Client: The target is a thioredoxin-like fold domain-containing protein from Leucothrix: MKLKWLVLPLIAVFVSFSHLSASTVDDTDTPRTEHVVIEENNLQKLSEEMKRNKLGLVIMFHAEYCDFCDRLEHELLQPMVRSGEYDDKVLIRKIQVDGAYDLVNFNGQQVSSDQLTTMYDASMTPTLVFLDAEGAEQAERILGYTTPDFFAAYVERAINKLHKAVSAQ

The starting minibinder is: MKKKYKITLEADSNEDQPYLDVTITVEELDSEDEDGELDDEGAKGIFAMFRADSEEAAIEMAEKFIRNYKLDKDDEYEIEYKKKK

The two are predicted to dock like this:
Amino acid sequence: MKLKWLVLPLIAVFVSFSHLSASTVDDTDTPRTEHVVIEENNLQKLSEEMKRNKLGLVIMFHAEYCDFCDRLEHELLQPMVRSGEYDDKVLIRKIQVDGAYDLVNFNGQQVSSDQLTTMYDASMTPTLVFLDAEGAEQAERILGYTTPDFFAAYVERAINKLHKAVSAQ
Amino acid sequence: MKKKYKITLEADSNEDQPYLDVTITVEELDSEDEDGELDDEGAKGIFAMFRADSEEAAIEMAEKFIRNYKLDKDDEYEIEYKKKK
Repeated sequence: MKLKWLVLPLIAVFVSFSHLSASTVDDTDTPRTEHVVIEENNLQKLSEEMKRNKLGLVIMFHAEYCDFCDRLEHELLQPMVRSGEYDDKVLIRKIQVDGAYDLVNFNGQQVSSDQLTTMYDASMTPTLVFLDAEGAEQAERILGYTTPDFFAAYVERAINKLHKAVSAQ
Repeated sequence: MKKKYKITLEADSNEDQPYLDVTITVEELDSEDEDGELDDEGAKGIFAMFRADSEEAAIEMAEKFIRNYKLDKDDEYEIEYKKKK
């Protein structure tokens, strides 16, 4: 039985490529373009952009006291925004559940974030909802946060289902 | 085969506020997987938070969450309520 001796040389080559990456030093710990999940306050304006570009909307309903919301944002949503992998399918936003600010809903009415949360029945945080430009759910929402890698797969399946629905007009 | 779940509600009360901050954790017991992670058919570790006006309201919200978690109707669960203070 030959142990995978060739694997060790491949690991060494990988380390050499890491040195090349390190030689292109960026002197900032955050790029000048900060890629964050935007706290949304104007769904009517967003809806207009979604219609023009045939995009869905992913909303994370969150609260300031919700540690799992911070983890979901930093571990999944922020990397998705930063990578741009889903930019042709969805916009990604967050909305605070406890009425911290006023917003414009999909119909152009001024409501509180609490009133919007009640409309979607999304007071348990985090909750991901998958909306079309009219504010209708086109994929099954995801309640809560889980630690397994399968969570990312559930979110991707929901994004793809939403994108399919939006693309069919 | 029936699955069994433990639902833990940990409530944090505030004398200055008329509500409880509740953490809900849903864990699968006696799973064939046994590592406590979400498998293809269900979740083993689901974490969420919500506000409730009372212990009774917190339990009602937890039961609503469980129904939406897609448990089979024959699955069993137990709810444990813990008050932090």

Where do they meet?

Consultant: The binder's third strand pairs with the target's backbone at Thr125 and Tyr145, beside target Tyr65, Cys66 and Phe68. Its first helix lies over target Asp121, Met124 and Leu143. All structures and outcomes here are computed, so even plausible effects remain unmeasured.

Client: What happens with aspartate in place of the binder's Ala48 and methionine in place of Lys64?

Consultant: This variant is predicted to bind far worse, with no reliable docking position. Ala48 rested against target Met124, and Lys64 formed a salt bridge with target Asp121. Burying a charge or losing that bridge could each be responsible.

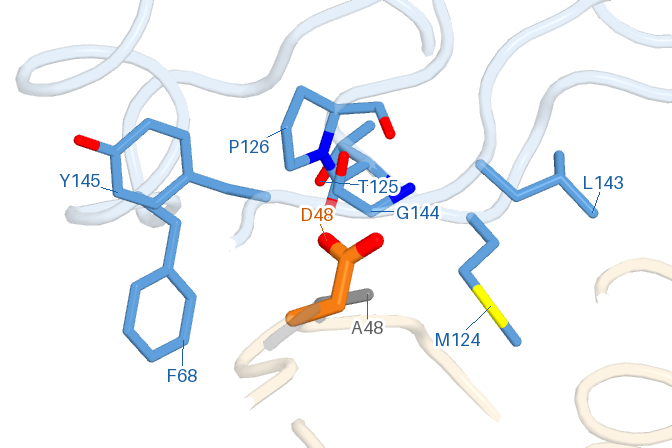
Aspartate in place of Ala48, overlaid on the earlier pose near target Met124 and Thr125, with old side chains gray, new ones orange and target residues blue. Dashes in these pictures mark polar contacts in a single prediction; the description keeps to bonds found in a majority of the models.

Client: And tyrosine in place of Gly45?

Consultant: The modelled interface improves, making this the running best. This strand position keeps its backbone hydrogen bond to target Thr146. The gains lie elsewhere: binder Phe47 meets target Tyr145, and binder Tyr69 meets target Arg141 and Leu143, suggesting an indirect effect.

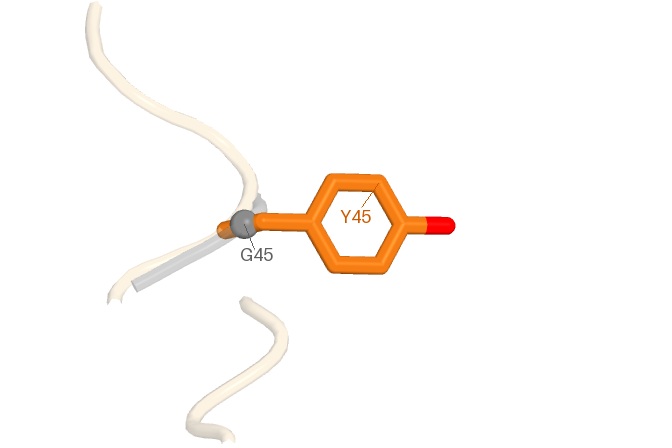
Tyrosine in place of Gly45, with no target residue near enough to draw.

Client: Arginine in place of Lys64?

Consultant: Predicted binding is essentially unchanged, so lysine stays. Either positive side chain bridges from the helix to target Asp121, although binder Ala48 loses touch with target Met124 here.

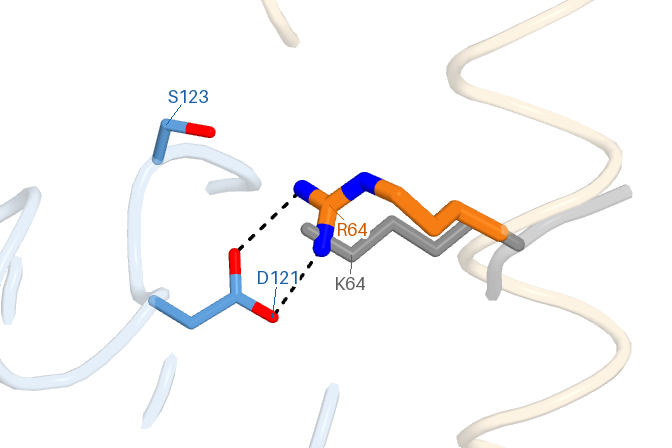
Arginine in place of Lys64, with target Asp121 and Ser123.

Client: What about aspartate in place of Phe47, with histidine in place of Asn68?

Consultant: The pair is predicted to boost binding and joins Tyr45 in the running best. Asp47 no longer packs against target Tyr145 but keeps their backbone bond and its contact with target Phe68. Where Asn68 made no lasting contact, His68 nestles against target Arg141 and Leu143 and hydrogen-bonds to Arg141's backbone. Binder Tyr69 leaves Arg141 and bonds to Leu143's backbone. These helix bonds may explain the gain, but neither substitution is isolated.

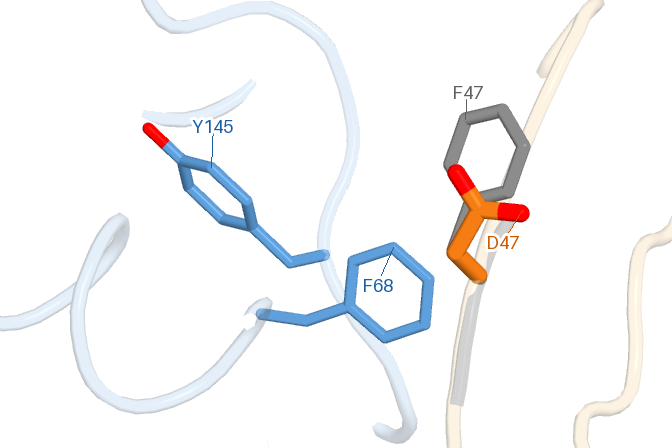
Aspartate in place of Phe47, with target Phe68 and Tyr145.

Client: Valine in place of Asp40, plus glutamine in place of Met49?

Consultant: The modelled interface holds level, and neither is kept. Loop position 40 makes no stable contact either way. Gln49 gives up packing against target Tyr65 and Cys66 for a hydrogen bond to target Asp67's backbone, perhaps an even trade, while still holding target Phe68 and Thr125.

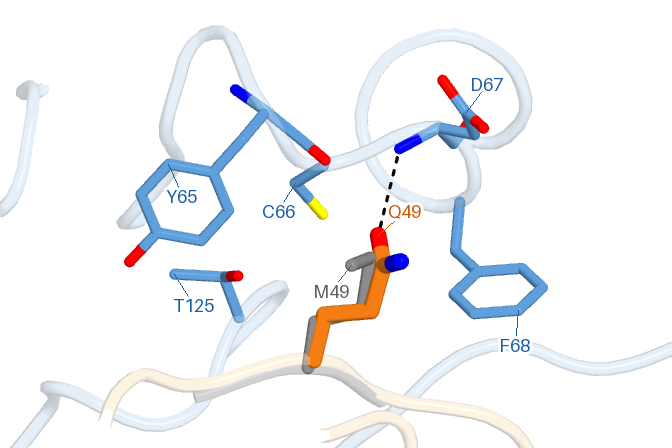
Glutamine in place of Met49, with target Tyr65, Cys66, Asp67, Phe68 and Thr125.

Client: Tyrosine in place of Ile46, together with leucine in place of Met61?

Consultant: This variant is predicted to bind more weakly. Tyr46 extends beyond isoleucine's contact with target Gly144 to Tyr145, Thr146, Phe151 and Tyr154. However, Leu61 only grazes target Met124, where methionine packed, and binder Ile24 loses that contact. Loosening around Met124 may outweigh the added surface, though either substitution could be at fault.

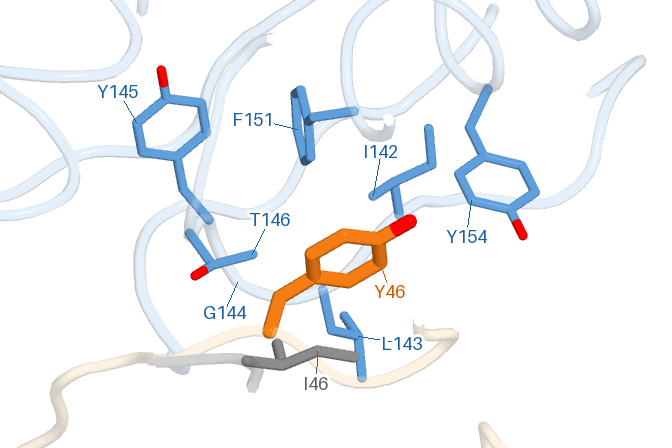
Tyrosine in place of Ile46, with target residues including Gly144, Phe151 and Tyr154.

Client: Threonine in place of Lys64 and glutamine in place of His68?

Consultant: The modelled interface deteriorates sharply. Short, neutral Thr64 loses the salt bridge to target Asp121. Gln68 merely brushes Asp121, abandoning histidine's hold on target Arg141 and Leu143. Both losses probably matter, but their shares are unknown.

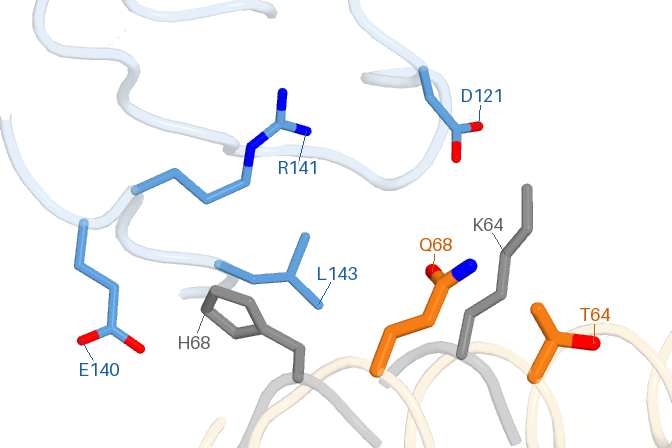
Threonine in place of Lys64 and glutamine in place of His68, with target Asp121, Glu140, Arg141 and Leu143.

Client: Serine in place of Met61, alone?

Consultant: That is predicted to diminish binding. Small, polar serine scarcely reaches target Met124. As with leucine, the helix seems to miss methionine's long, flexible, nonpolar chain.

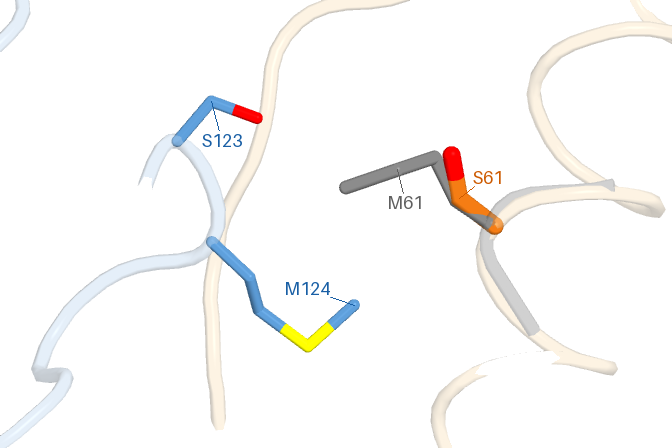
Serine in place of Met61, with target Ser123 and Met124.

Client: Asparagine in place of Glu41?

Consultant: Predicted binding stays about level, so it is not adopted. Glutamate in this loop only skimmed target Phe150 and Tyr154. Asparagine packs against both and hydrogen-bonds to Phe150's backbone and target Arg157. Why that brings no benefit is unclear.

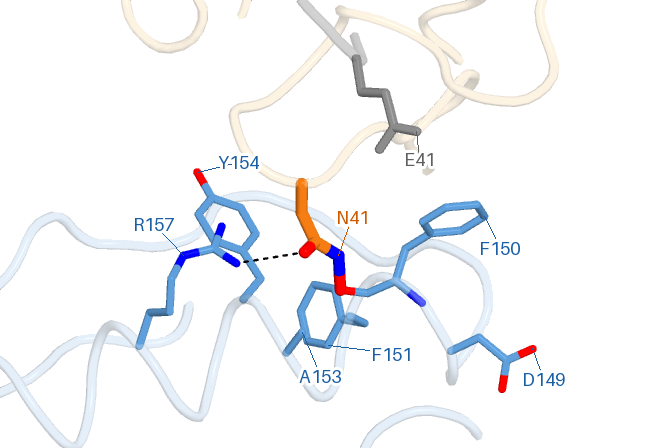
Asparagine in place of Glu41, with the old binder overlaid on the new pose near target Phe150, Tyr154 and Arg157.

Client: Phenylalanine in place of Tyr69?

Consultant: The variant is less likely to bind, by the model. Removing the hydroxyl costs both the hydrogen bond to target Leu143's backbone and the packing against that residue. The bond probably holds the ring in position.

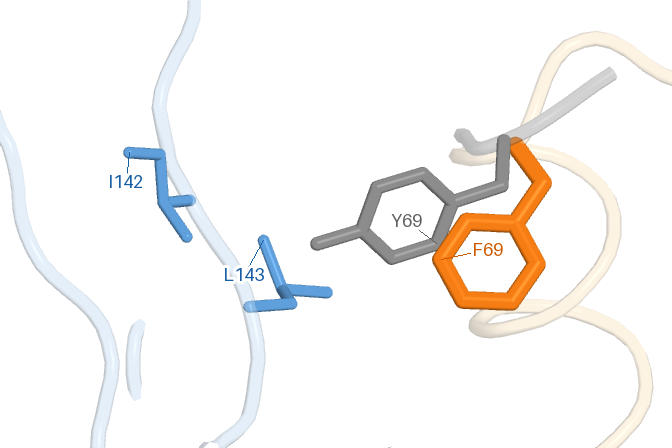
Phenylalanine in place of Tyr69, with target Ile142 and Leu143.

Client: Isoleucine in place of Thr23?

Consultant: The prediction hardly moves, and threonine stays. Both branched side chains lean on target Phe68 from the second strand, so extra hydrophobicity apparently adds little.

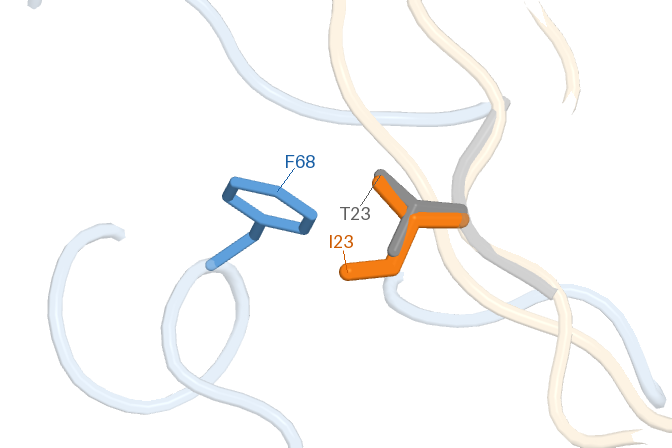
Isoleucine in place of Thr23, with target Phe68.

Client: Glycine in place of Asp39?

Consultant: It is predicted to bind about equally well and is not kept. Aspartate had no persistent contact, and glycine just grazes target Tyr154. Binder Tyr45 also meets target Thr147, without evident benefit.

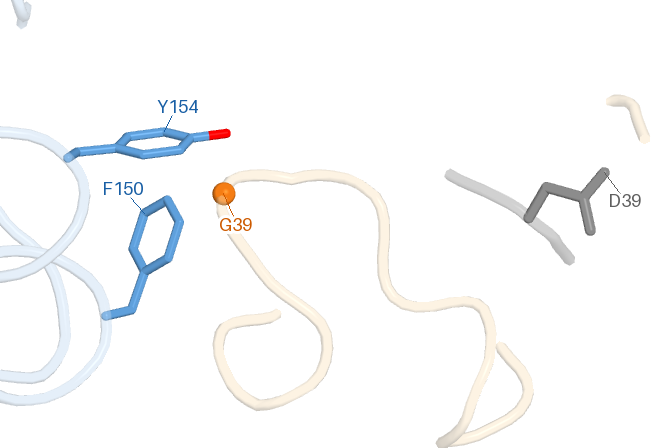
Glycine in place of Asp39, with the old binder overlaid on the new pose near target Phe150 and Tyr154.

Client: Arginine in place of Glu41?

Consultant: Reversing the charge leaves predicted binding much the same, so glutamate remains. The faint contacts with target Phe150 and Tyr154 disappear, suggesting this loop position contributes little.

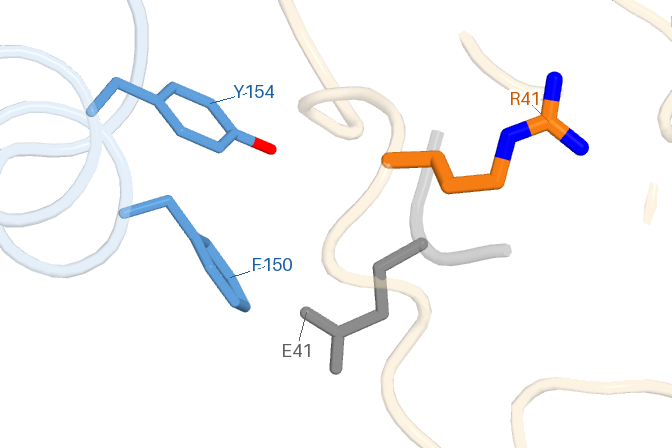
Arginine in place of Glu41, with target Phe150 and Tyr154.

Client: Methionine in place of Phe50?

Consultant: Here the modelled interface deteriorates. Phenylalanine packed against target Met124 from the third strand, whereas methionine only brushes target Tyr65 and Ser123. A broad, rigid ring seems to cover Met124 better.

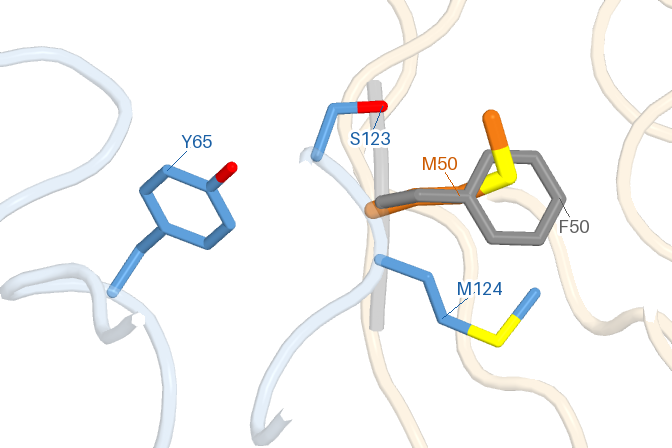
Methionine in place of Phe50, with target Tyr65, Ser123 and Met124.

Client: Proline in place of Asp47, with arginine in place of Lys64?

Consultant: Together they are predicted to bind worse. Arg64 keeps the bridge to target Asp121. Pro47 retains target Phe68 and the backbone bond with target Tyr145, even adding packing there, so the contacts don't explain the drop. Arginine was neutral earlier, which casts suspicion on proline, whose ring and missing amide hydrogen suit strands poorly.

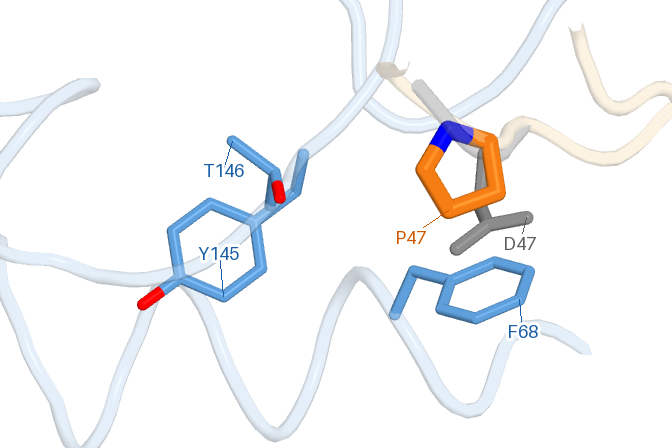
Proline in place of Asp47, with target Phe68, Tyr145 and Thr146.

Client: Valine in place of Met49?

Consultant: The model sees no real difference, so methionine stays. Valine preserves the packing against target Tyr65, Cys66 and Phe68 and the backbone bonds to target Thr125. Those bonds, which any of these side chains allows, may explain the tolerance.

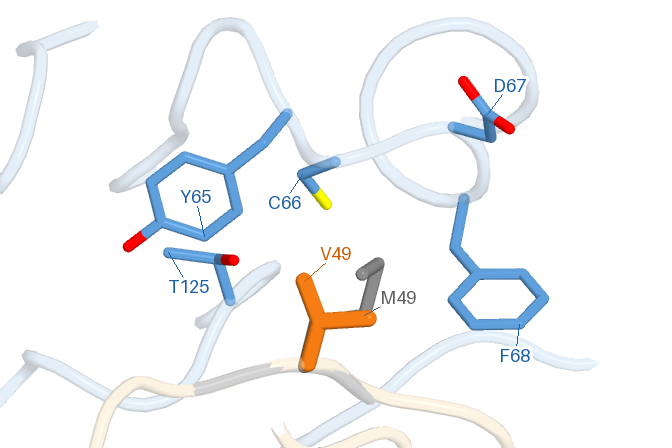
Valine in place of Met49, with target Tyr65, Cys66, Asp67, Phe68 and Thr125.

Client: Tyrosine in place of Lys70?

Consultant: Weaker binding is predicted. This loop lysine, bridged to target Glu140 at the start, only grazes it in the running best, and tyrosine just skims target Leu143. Binder Tyr69 regains target Arg141, but binder His68 loses its hold on Arg141 and Leu143, the likelier cause.

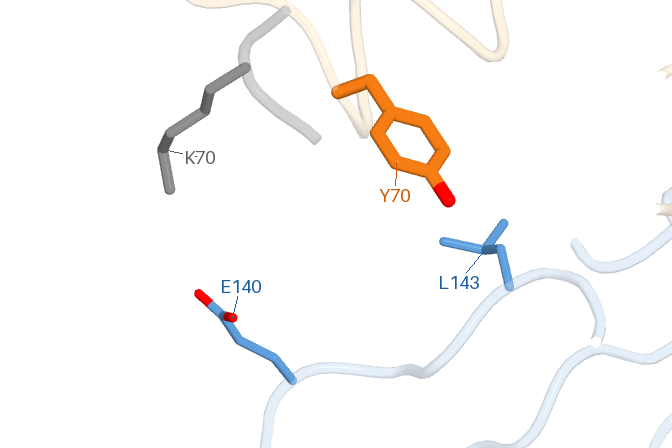
Tyrosine in place of Lys70, with target Glu140 and Leu143.

Client: Which design comes out best overall?

Consultant: The one carrying Tyr45, Asp47 and His68, which has a confidently modelled interface and is predicted to bind more tightly than the start: MKKKYKITLEADSNEDQPYLDVTITVEELDSEDEDGELDDEGAKYIDAMFRADSEEAAIEMAEKFIRHYKLDKDDEYEIEYKKKK

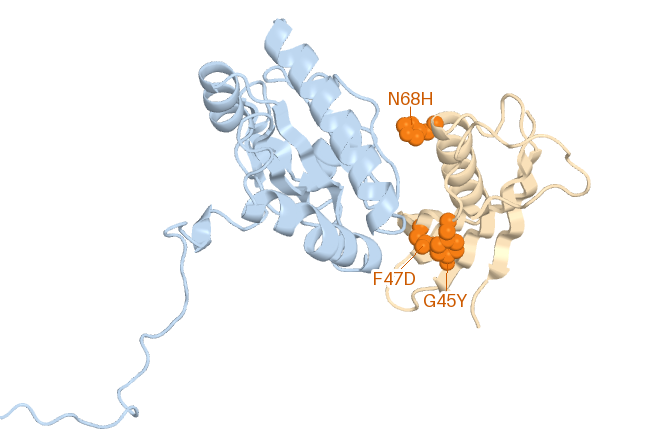
The final complex, target pale blue and binder pale orange, with side chains that differ from the start as orange spheres.

Client: So what does this target want?

Consultant: The predictions favor a strand whose backbone bonds to target Thr125, Tyr145 and Thr146 through binder positions 49, 47 and 45, with tyrosine preferred to glycine at 45. Target Met124 wants nonpolar cover from binder Ile24, Ala48, Phe50, Met61 and Phe65. On the binder's helix, the model favors lysine or arginine at 64 facing target Asp121, and His68 and Tyr69, whose rings both pack and hydrogen-bond at target Arg141 and Leu143.

Binder positions 23, 39 to 41 and 49 tolerate the substitutions tried. The predictions argue against thinning the cover over Met124, removing Tyr69's hydroxyl or placing tyrosine at 70. Less certainly, since they came in pairs, they discourage aspartate at 48, proline at 47 and a neutral residue at 64. Extra contacts alone do not guarantee better predicted binding.